# Designing a minibinder for a SnoaL-like domain-containing protein

The target is a SnoaL-like domain-containing protein from the Bacteroidota/Chlorobiota group.

Target sequence: MSLSSTAEAIKHYKVTFNWKTGFESWSKVPTTMNYHMLAPNLGLEATGADEIRDIIFGFCTENELEQELVDIIEHGQYVTCMLNLKTKSGDSIQCVEVFLLDEEGRVDKIWAL

Starting binder sequence: MSEEDMREGVEIAARVVVGALKGAETPDEEIEAVLRRVLRALLGSSLQDPEYKEEAARLFREVFDEEMREARAAQ

Structure prediction before any mutation:
Amino acid sequence: MSLSSTAEAIKHYKVTFNWKTGFESWSKVPTTMNYHMLAPNLGLEATGADEIRDIIFGFCTENELEQELVDIIEHGQYVTCMLNLKTKSGDSIQCVEVFLLDEEGRVDKIWAL
Amino acid sequence: MSEEDMREGVEIAARVVVGALKGAETPDEEIEAVLRRVLRALLGSSLQDPEYKEEAARLFREVFDEEMREARAAQ
């Protein structure tokens, strides 16, 4: 099974992730206008591009976050990524991210677990 | 951020993983390897409370096992 075009875009973003330019790179993945990210693993939440830039990518920048894509799985309207993350302070975060795609293939909701 | 948000995401992740593995007719040994990788990821955050991590992993395994039983019964 091949990945959808949006899942390929997510994969490309994850593989080329750079905390210095992360939001600009992420912004090329198709999303709904008010997409919602829930990050209970980090205690963060954001809705829409402005909050994602400021809150989520602010966290990435502040911590100089590095990431590695371990696996990506698509089923139905969902894409699931397994990630290794590391901060500049040496904290290691392993996480699972789930992306909900709408019927037009745009990311509408994200969970970071 | 509510505990319900974590539970919702974990349940979805379990269904997604089982659905993809079943659709690809994945051998049991690879299914177990994927399960272990996901559980390691859920348990591997140094930034979260042990209780959060343990509950996320427990819930994932519970939903995963139920979905696998249903998938096997349909074969």

All structures and effects on binding described here are computed, and none has been measured in an experiment.

## The binder's loop and its neighboring helices

The first mutant changes binder arginine 40 to methionine and tyrosine 52 to phenylalanine. Arg40 only grazes target Gln94, while Tyr52, in helix 3, rests on target Pro40 and Asn41 and hydrogen-bonds to the Asn41 backbone. The pair ranks worse than the start. Met40 remains peripheral, and Phe52 shifts to target Leu113. Losing the hydroxyl may release the ring from its original site, though neither replacement is tested alone.

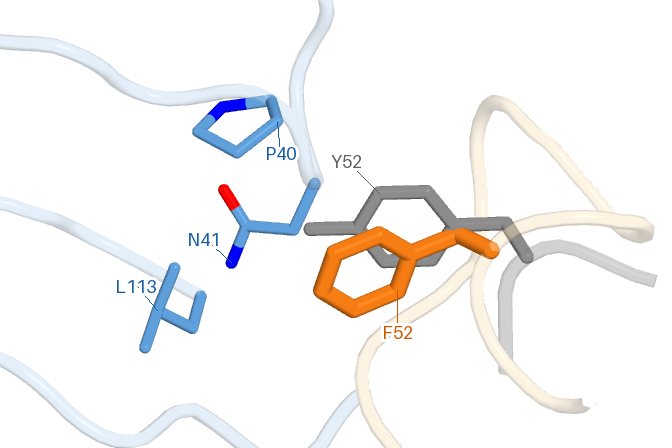
Tyrosine 52 to phenylalanine, with the old side chain in gray, the new one in orange, and target Pro40, Asn41 and Leu113 in blue. Throughout, dashed lines are the polar contacts of just the one model drawn; some don't hold up in repeat predictions, and the text doesn't count them.

In the binder's loop, serine 46 goes to alanine and glutamine 48 to asparagine. Ser46 hydrogen-bonds to the backbone of target Ser92, and Gln48 to that of target Pro40 and Asn41. The result is a predicted loss. Those bonds disappear, plausibly because alanine has no hydroxyl and asparagine has a shorter reach than glutamine.

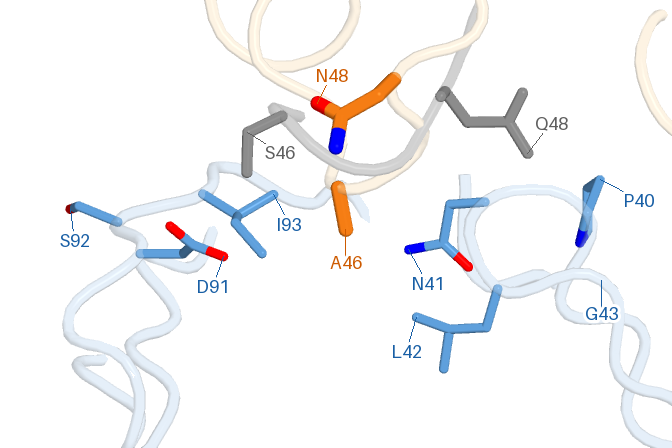
Serine 46 to alanine and glutamine 48 to asparagine, with target Pro40, Asn41, Ser92 and Ile93.

Next come glutamate 8 to glutamine and serine 45 to asparagine. Glu8, in helix 1, forms a salt bridge with target Lys109 and lies against Trp111, while Ser45 skims target residues 92 to 94. The calculation disfavors this mutant, so the starting design stays. Asn45 bonds to the backbone of target Leu113, but neutral Gln8 gives up the salt bridge, which may outweigh the new bond.

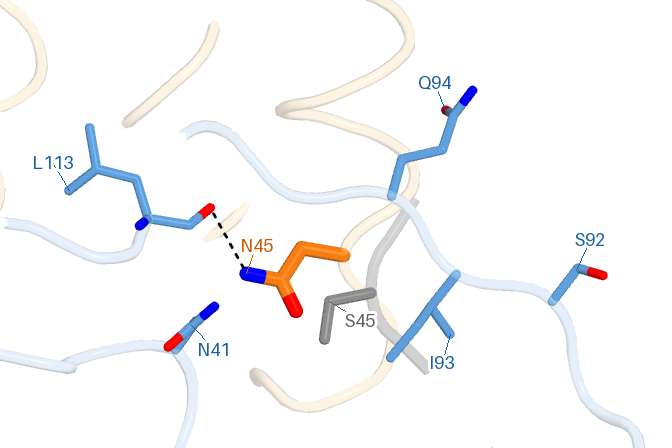
Serine 45 to asparagine, with target Asn41, Ser92, Ile93, Gln94 and Leu113.

## Helix 1 against the target's strands

Alanine 20 to glycine removes a methyl group that lightly touches target Ile73, Glu74 and His75. The predicted gain is large, and this becomes the best design so far. Gly20 itself makes little contact, but binder Val16 now reaches target Thr80, binder Met1 meets target Leu44, and binder Asp5 gains a backbone hydrogen bond with target Trp111. Although glycine usually destabilizes a helix, its small size may let this one settle along the strands.

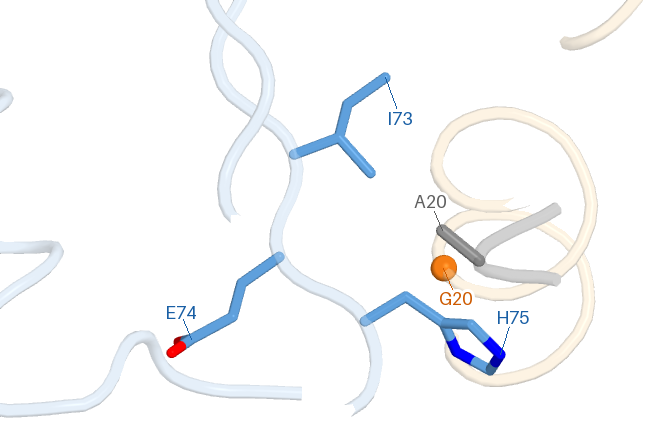
Alanine 20 to glycine, beside target Ile73, Glu74 and His75.

On that background, valine 16 goes to threonine and leucine 35 to lysine. Val16 sits among target Ile73, Glu74, His75, Tyr78 and Thr80, whereas Leu35 has no lasting contact with the target. The mutant comes out ahead in the prediction, and both replacements are kept. Thr16 retains target Ile73, Glu74 and Thr80, and Lys35 stays off the interface. Threonine may suit this partly polar patch, or lysine the binder's surface, but no new contact explains the gain.

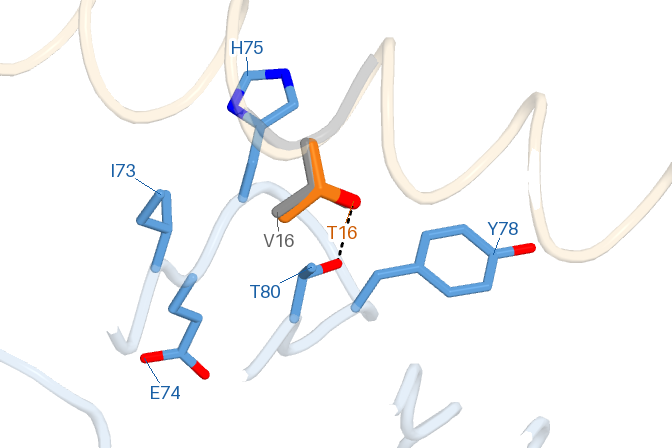
Valine 16 to threonine, among target Ile73, Glu74, His75, Tyr78 and Thr80.

Aspartate 5 to glutamate lengthens a residue that leans on target Leu38 and has a backbone hydrogen bond with Trp111. The ranking is essentially unchanged, and Asp5 stays. Glu5 keeps both interactions but brings its negative charge near target Glu45, perhaps offsetting the packing gained elsewhere.

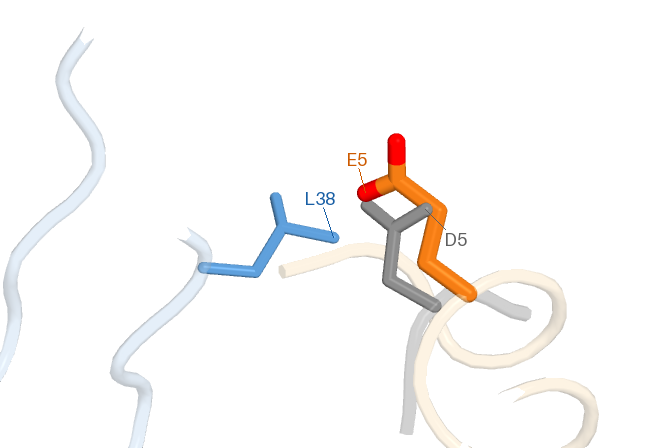
Aspartate 5 to glutamate, next to target Leu38.

Isoleucine 12 to tryptophan enlarges a side chain nestled against target Tyr78, Val98 and Trp111. It ranks about level with the best design so far and is not adopted. Trp12 touches and hydrogen-bonds to target Tyr78 but leaves Val98 and Trp111, apparently an even trade of nonpolar contact for a polar bond.

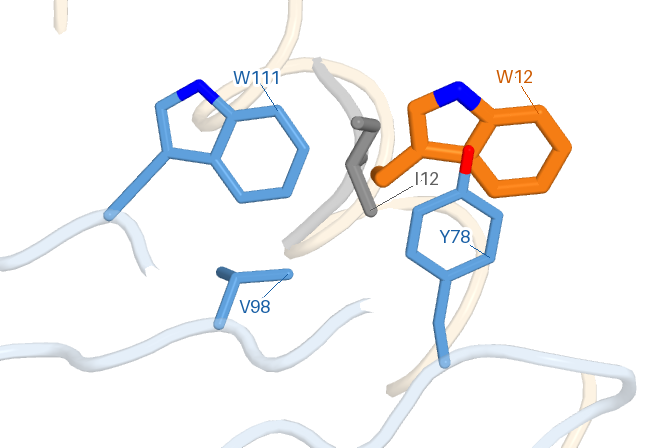
Isoleucine 12 to tryptophan, with target Tyr78, Val98 and Trp111.

## Around target Pro40, Asn41 and the Ile73 strand

Glycine 19 to valine is paired with serine 45 to asparagine. Gly19 brushes target His75, and Ser45 now brushes target Asn41 and Gln94. This mutant ranks worse. Val19 meets target His75 and Asn45 bonds to the target's Asn41 backbone, while binder Met6 loses target Pro40. Bulk near binder position 20 may hinder the seating of helix 1, although Asn45 also appears in an earlier predicted loss.

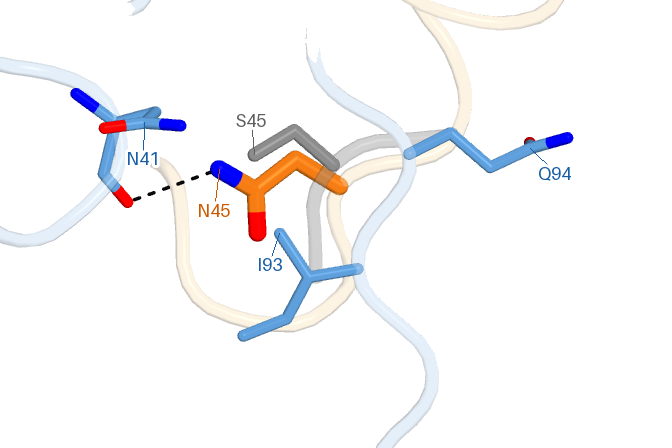
Serine 45 to asparagine, with target Asn41, Ile93 and Gln94.

Another mutant combines leucine 21 to isoleucine with tyrosine 52 to aspartate. Leu21 lies against target Ile73, and Tyr52 against target Pro40. The predicted loss is large. Neither new residue holds a contact with the target. Isoleucine branches closer to the backbone and aspartate offers no ring to cover a proline, so lost nonpolar packing at either site could be responsible.

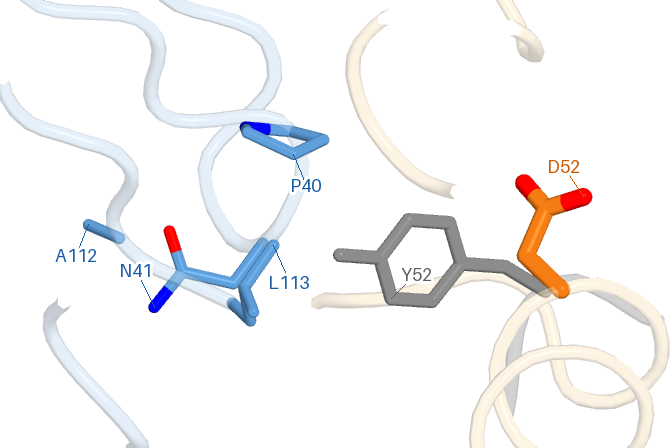
Tyrosine 52 to aspartate, with target Pro40, Asn41, Ala112 and Leu113.

## The salt bridges and nearby positions

Arginine 37 to isoleucine comes with serine 45 to aspartate. Arg37, in helix 2, forms a salt bridge with target Asp71, while Ser45 has only glancing contacts. The mutant falls far behind in the prediction. Ile37 scarcely reaches target Val70 and Met82, and Asp45 finds no firm partner. The missing charge pair is a likely cause, though the added acid may contribute.

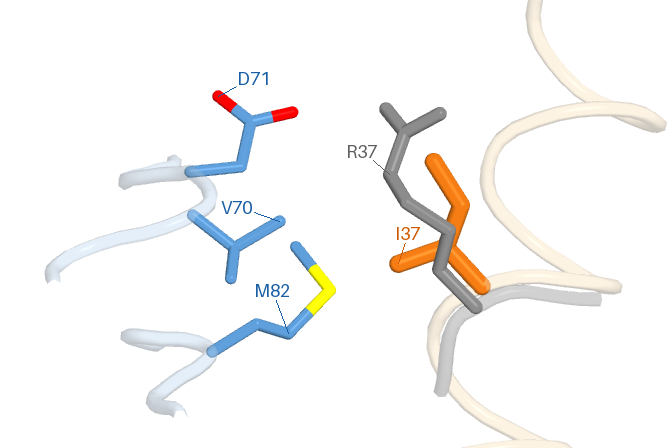
Arginine 37 to isoleucine, near target Val70, Asp71 and Met82.

Glutamate 8 to glutamine returns, this time with valine 34 to serine. Glu8 pairs with target Lys109 and touches Trp111, and Val34 sits at the fringe of target Asp71 and Ile73. The calculation disfavors the combination. Gln8 adds a hydrogen bond to target Trp111, and Ser34 remains marginal. The bond may be a poor substitute for the salt bridge, or serine may support helix 2 less well.

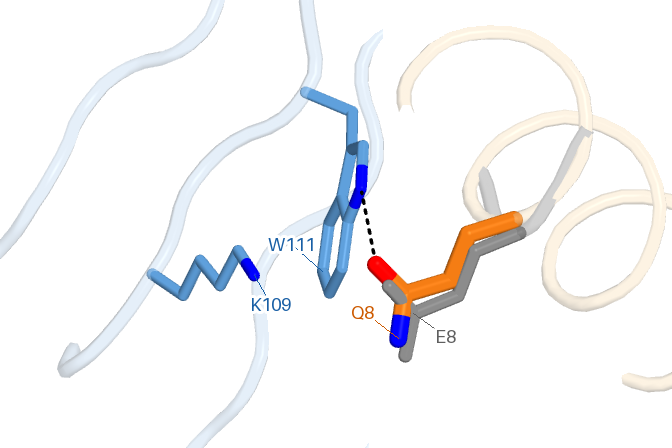
Glutamate 8 to glutamine, with target Lys109 and Trp111.

Valine 10 to arginine and arginine 37 to glutamate alter the residues facing target Leu113 and Asp71, respectively. Together they rank far worse. Arg10 still touches target Leu113 and Glu37 lies against target Met82, but the bridge to Asp71 is gone, as is the one from binder Glu8 to target Lys109. Binder Asp5 takes over that lysine. Placing an acid near target Asp71 probably adds to the cost.

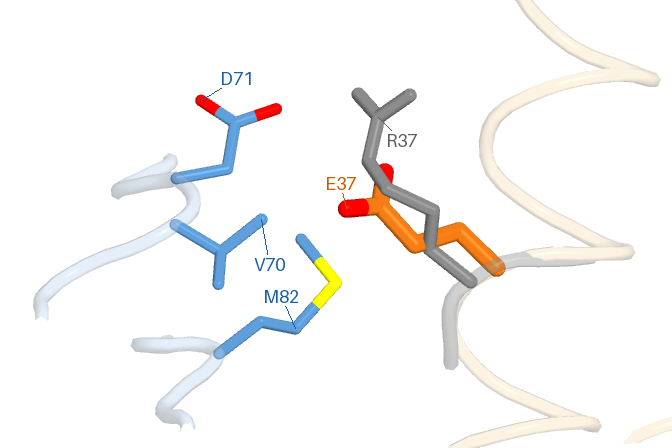
Arginine 37 to glutamate, near target Val70, Asp71 and Met82.

In helix 1, methionine 6 goes to leucine and valine 10 to threonine. Met6 covers target Pro40, and Val10 meets target Leu113. The outcome is a predicted loss. Both new residues merely graze target Leu113, suggesting that leucine lacks methionine's reach, that threonine is too polar here, or both.

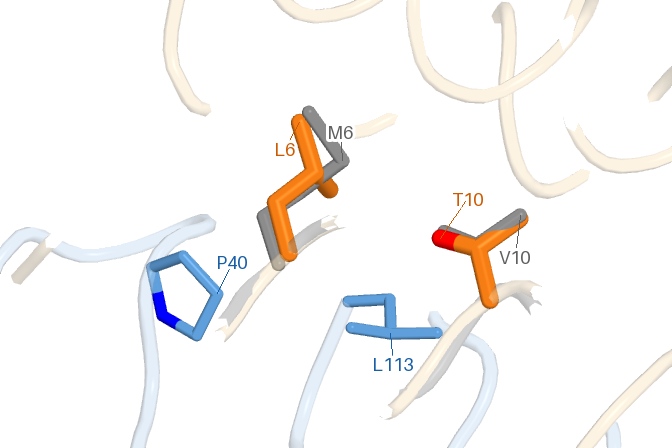
Methionine 6 to leucine and valine 10 to threonine, with target Pro40 and Leu113.

Glutamate 8 to glutamine is next joined by alanine 13 to arginine. Glu8 is the partner of target Lys109, and Ala13 lightly contacts target Thr80, Val96 and Val98. The calculation strongly disfavors this mutant and gives it no reliable placement on the target, so new contacts cannot be read. Since the other Gln8 mutants lose less, a long, charged arginine probably fits badly against this largely nonpolar patch.

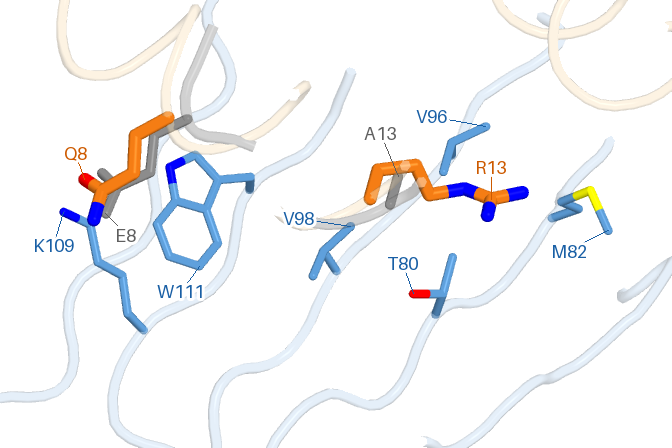
Alanine 13 to arginine and glutamate 8 to glutamine, with target Thr80, Met82, Val96, Val98, Lys109 and Trp111.

Arginine 37 to tyrosine is tested with glutamine 48 to asparagine. Arg37 pairs with target Asp71, and Gln48 rests on target Asn41. The mutant comes out behind in the prediction. Tyr37 contacts target Val70, Met82 and Gln94 and hydrogen-bonds to Asn84 and the Leu83 backbone, while binder Asn48 keeps only a faint contact. The tyrosine's new interactions seem not to repay the lost salt bridge and looser loop.

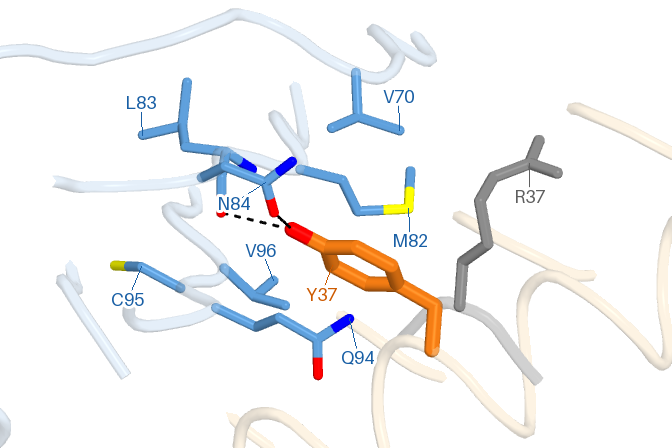
Arginine 37 to tyrosine, with target Val70, Met82, Leu83, Asn84 and Gln94.

Aspartate 5 to threonine removes the charge from the residue that meets target Leu38 and Trp111. The prediction shows no clear change, and Asp5 is retained. Thr5 touches target Leu38 and Pro40 but loses the backbone bond with Trp111. Together with the glutamate mutant, this suggests a tolerant position that needs no charge.

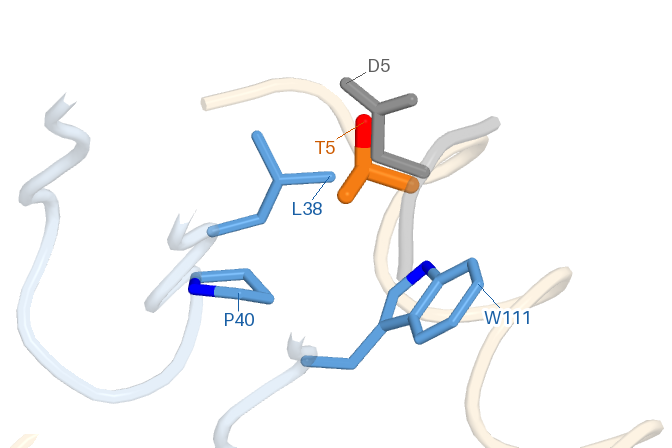
Aspartate 5 to threonine, with target Leu38, Pro40 and Trp111.

## The face of the target's sheet and the adjoining loop

Valine 38 to phenylalanine is combined with leucine 47 to asparagine. Val38 touches target Met82, and Leu47 lies against target Leu42 and Ile93. The calculation favors this mutant, which becomes the best design so far. Phe38 spreads across target Asp71, Ile73, Thr80, Cys81, Met82 and Val96. Asn47 hydrogen-bonds to the backbone of target Pro40 and Asn41, and binder Gly44 gains a backbone bond with target Gln94. The ring may fill space that valine leaves open while asparagine secures the loop, but their contributions cannot be separated.

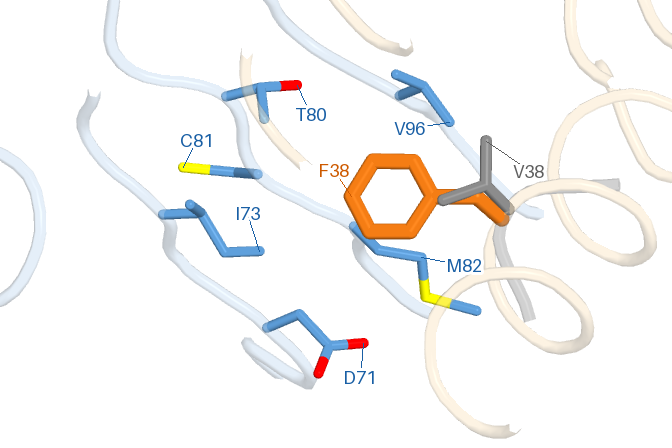
Valine 38 to phenylalanine, with target Asp71, Ile73, Thr80, Cys81, Met82 and Val96.

From there, glycine 9 goes to alanine and serine 46 to glycine. Gly9 skims target Val98, Trp111 and Leu113, and Ser46 now bonds to the backbone of target Asn41. The mutant ranks about the same and is not carried forward. Ala9 fits against target Trp111 and Leu113, but the Ser46 bond disappears and binder Glu8 loses target Lys109 and Trp111. These changes may cancel out.

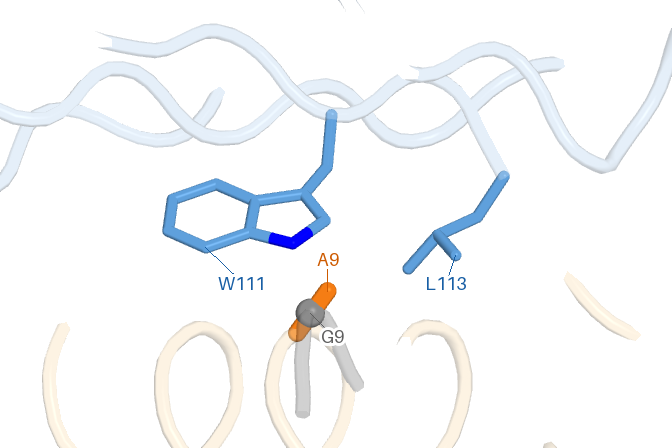
Glycine 9 to alanine, beside target Trp111 and Leu113.

Arginine 37 to phenylalanine and tyrosine 52 to methionine replace the partners of target Asp71 and Pro40. The pair ranks worse. Phe37 lies across target Val70, Met82, Leu83, Gln94 and Val96, while Met52 holds no contact and binder Met6 leaves target Pro40. Broader nonpolar packing apparently does not make up for losing both the salt bridge and these contacts with the proline.

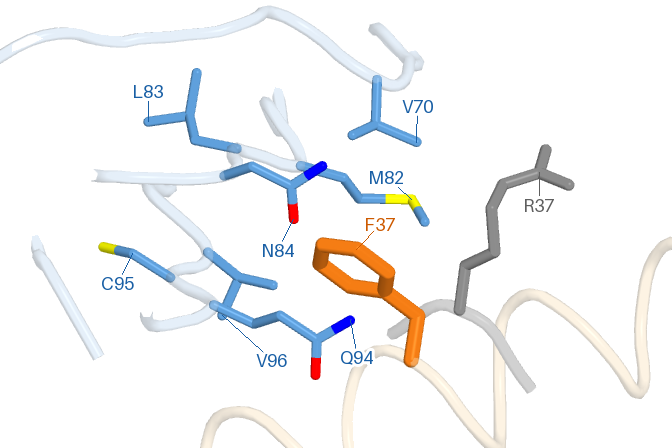
Arginine 37 to phenylalanine, with target Val70, Met82, Leu83, Gln94 and Val96.

## The whole interface

The best design overall carries valine 16 to threonine, alanine 20 to glycine, leucine 35 to lysine, valine 38 to phenylalanine and leucine 47 to asparagine. It ranks far better than the start, and its interface is predicted with confidence.

Final binder sequence: MSEEDMREGVEIAARTVVGGLKGAETPDEEIEAVKRRFLRALLGSSNQDPEYKEEAARLFREVFDEEMREARAAQ

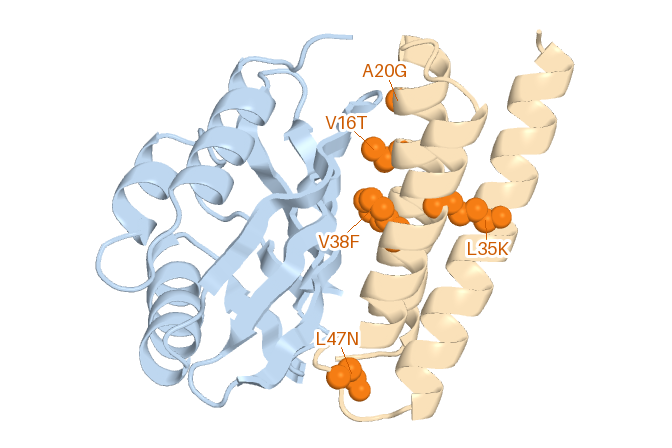
The final complex, with the target in pale blue, the binder in pale orange, and side chains that differ from the start as orange spheres.

The predictions favor a binder whose helix 1 lies close along the target's strands. Glycine at binder position 20 is the only replacement with a predicted gain on its own. Binder Thr16 suits the patch around target Ile73 and Thr80, and binder Ile12 covers target Tyr78, Val98 and Trp111, though tryptophan does about as well. Binder position 5 accepts aspartate, glutamate or threonine.

In helix 2 and the loop, the calculation favors an aromatic ring at binder position 38, over target Met82 and Val96, together with an asparagine at 47 that bonds to the backbone of target Pro40 and Asn41. It also favors keeping binder Met6 and Tyr52 against that proline, binder Arg37 opposite target Asp71, and binder Glu8 opposite target Lys109. Every mutant that replaces one of these ranks worse, although each carries a second replacement.

The predictions argue against a bulky, charged residue at binder position 13, an acid at 37 or 52, and trading the Arg37 salt bridge for aromatic packing, however extensive the new contact looks.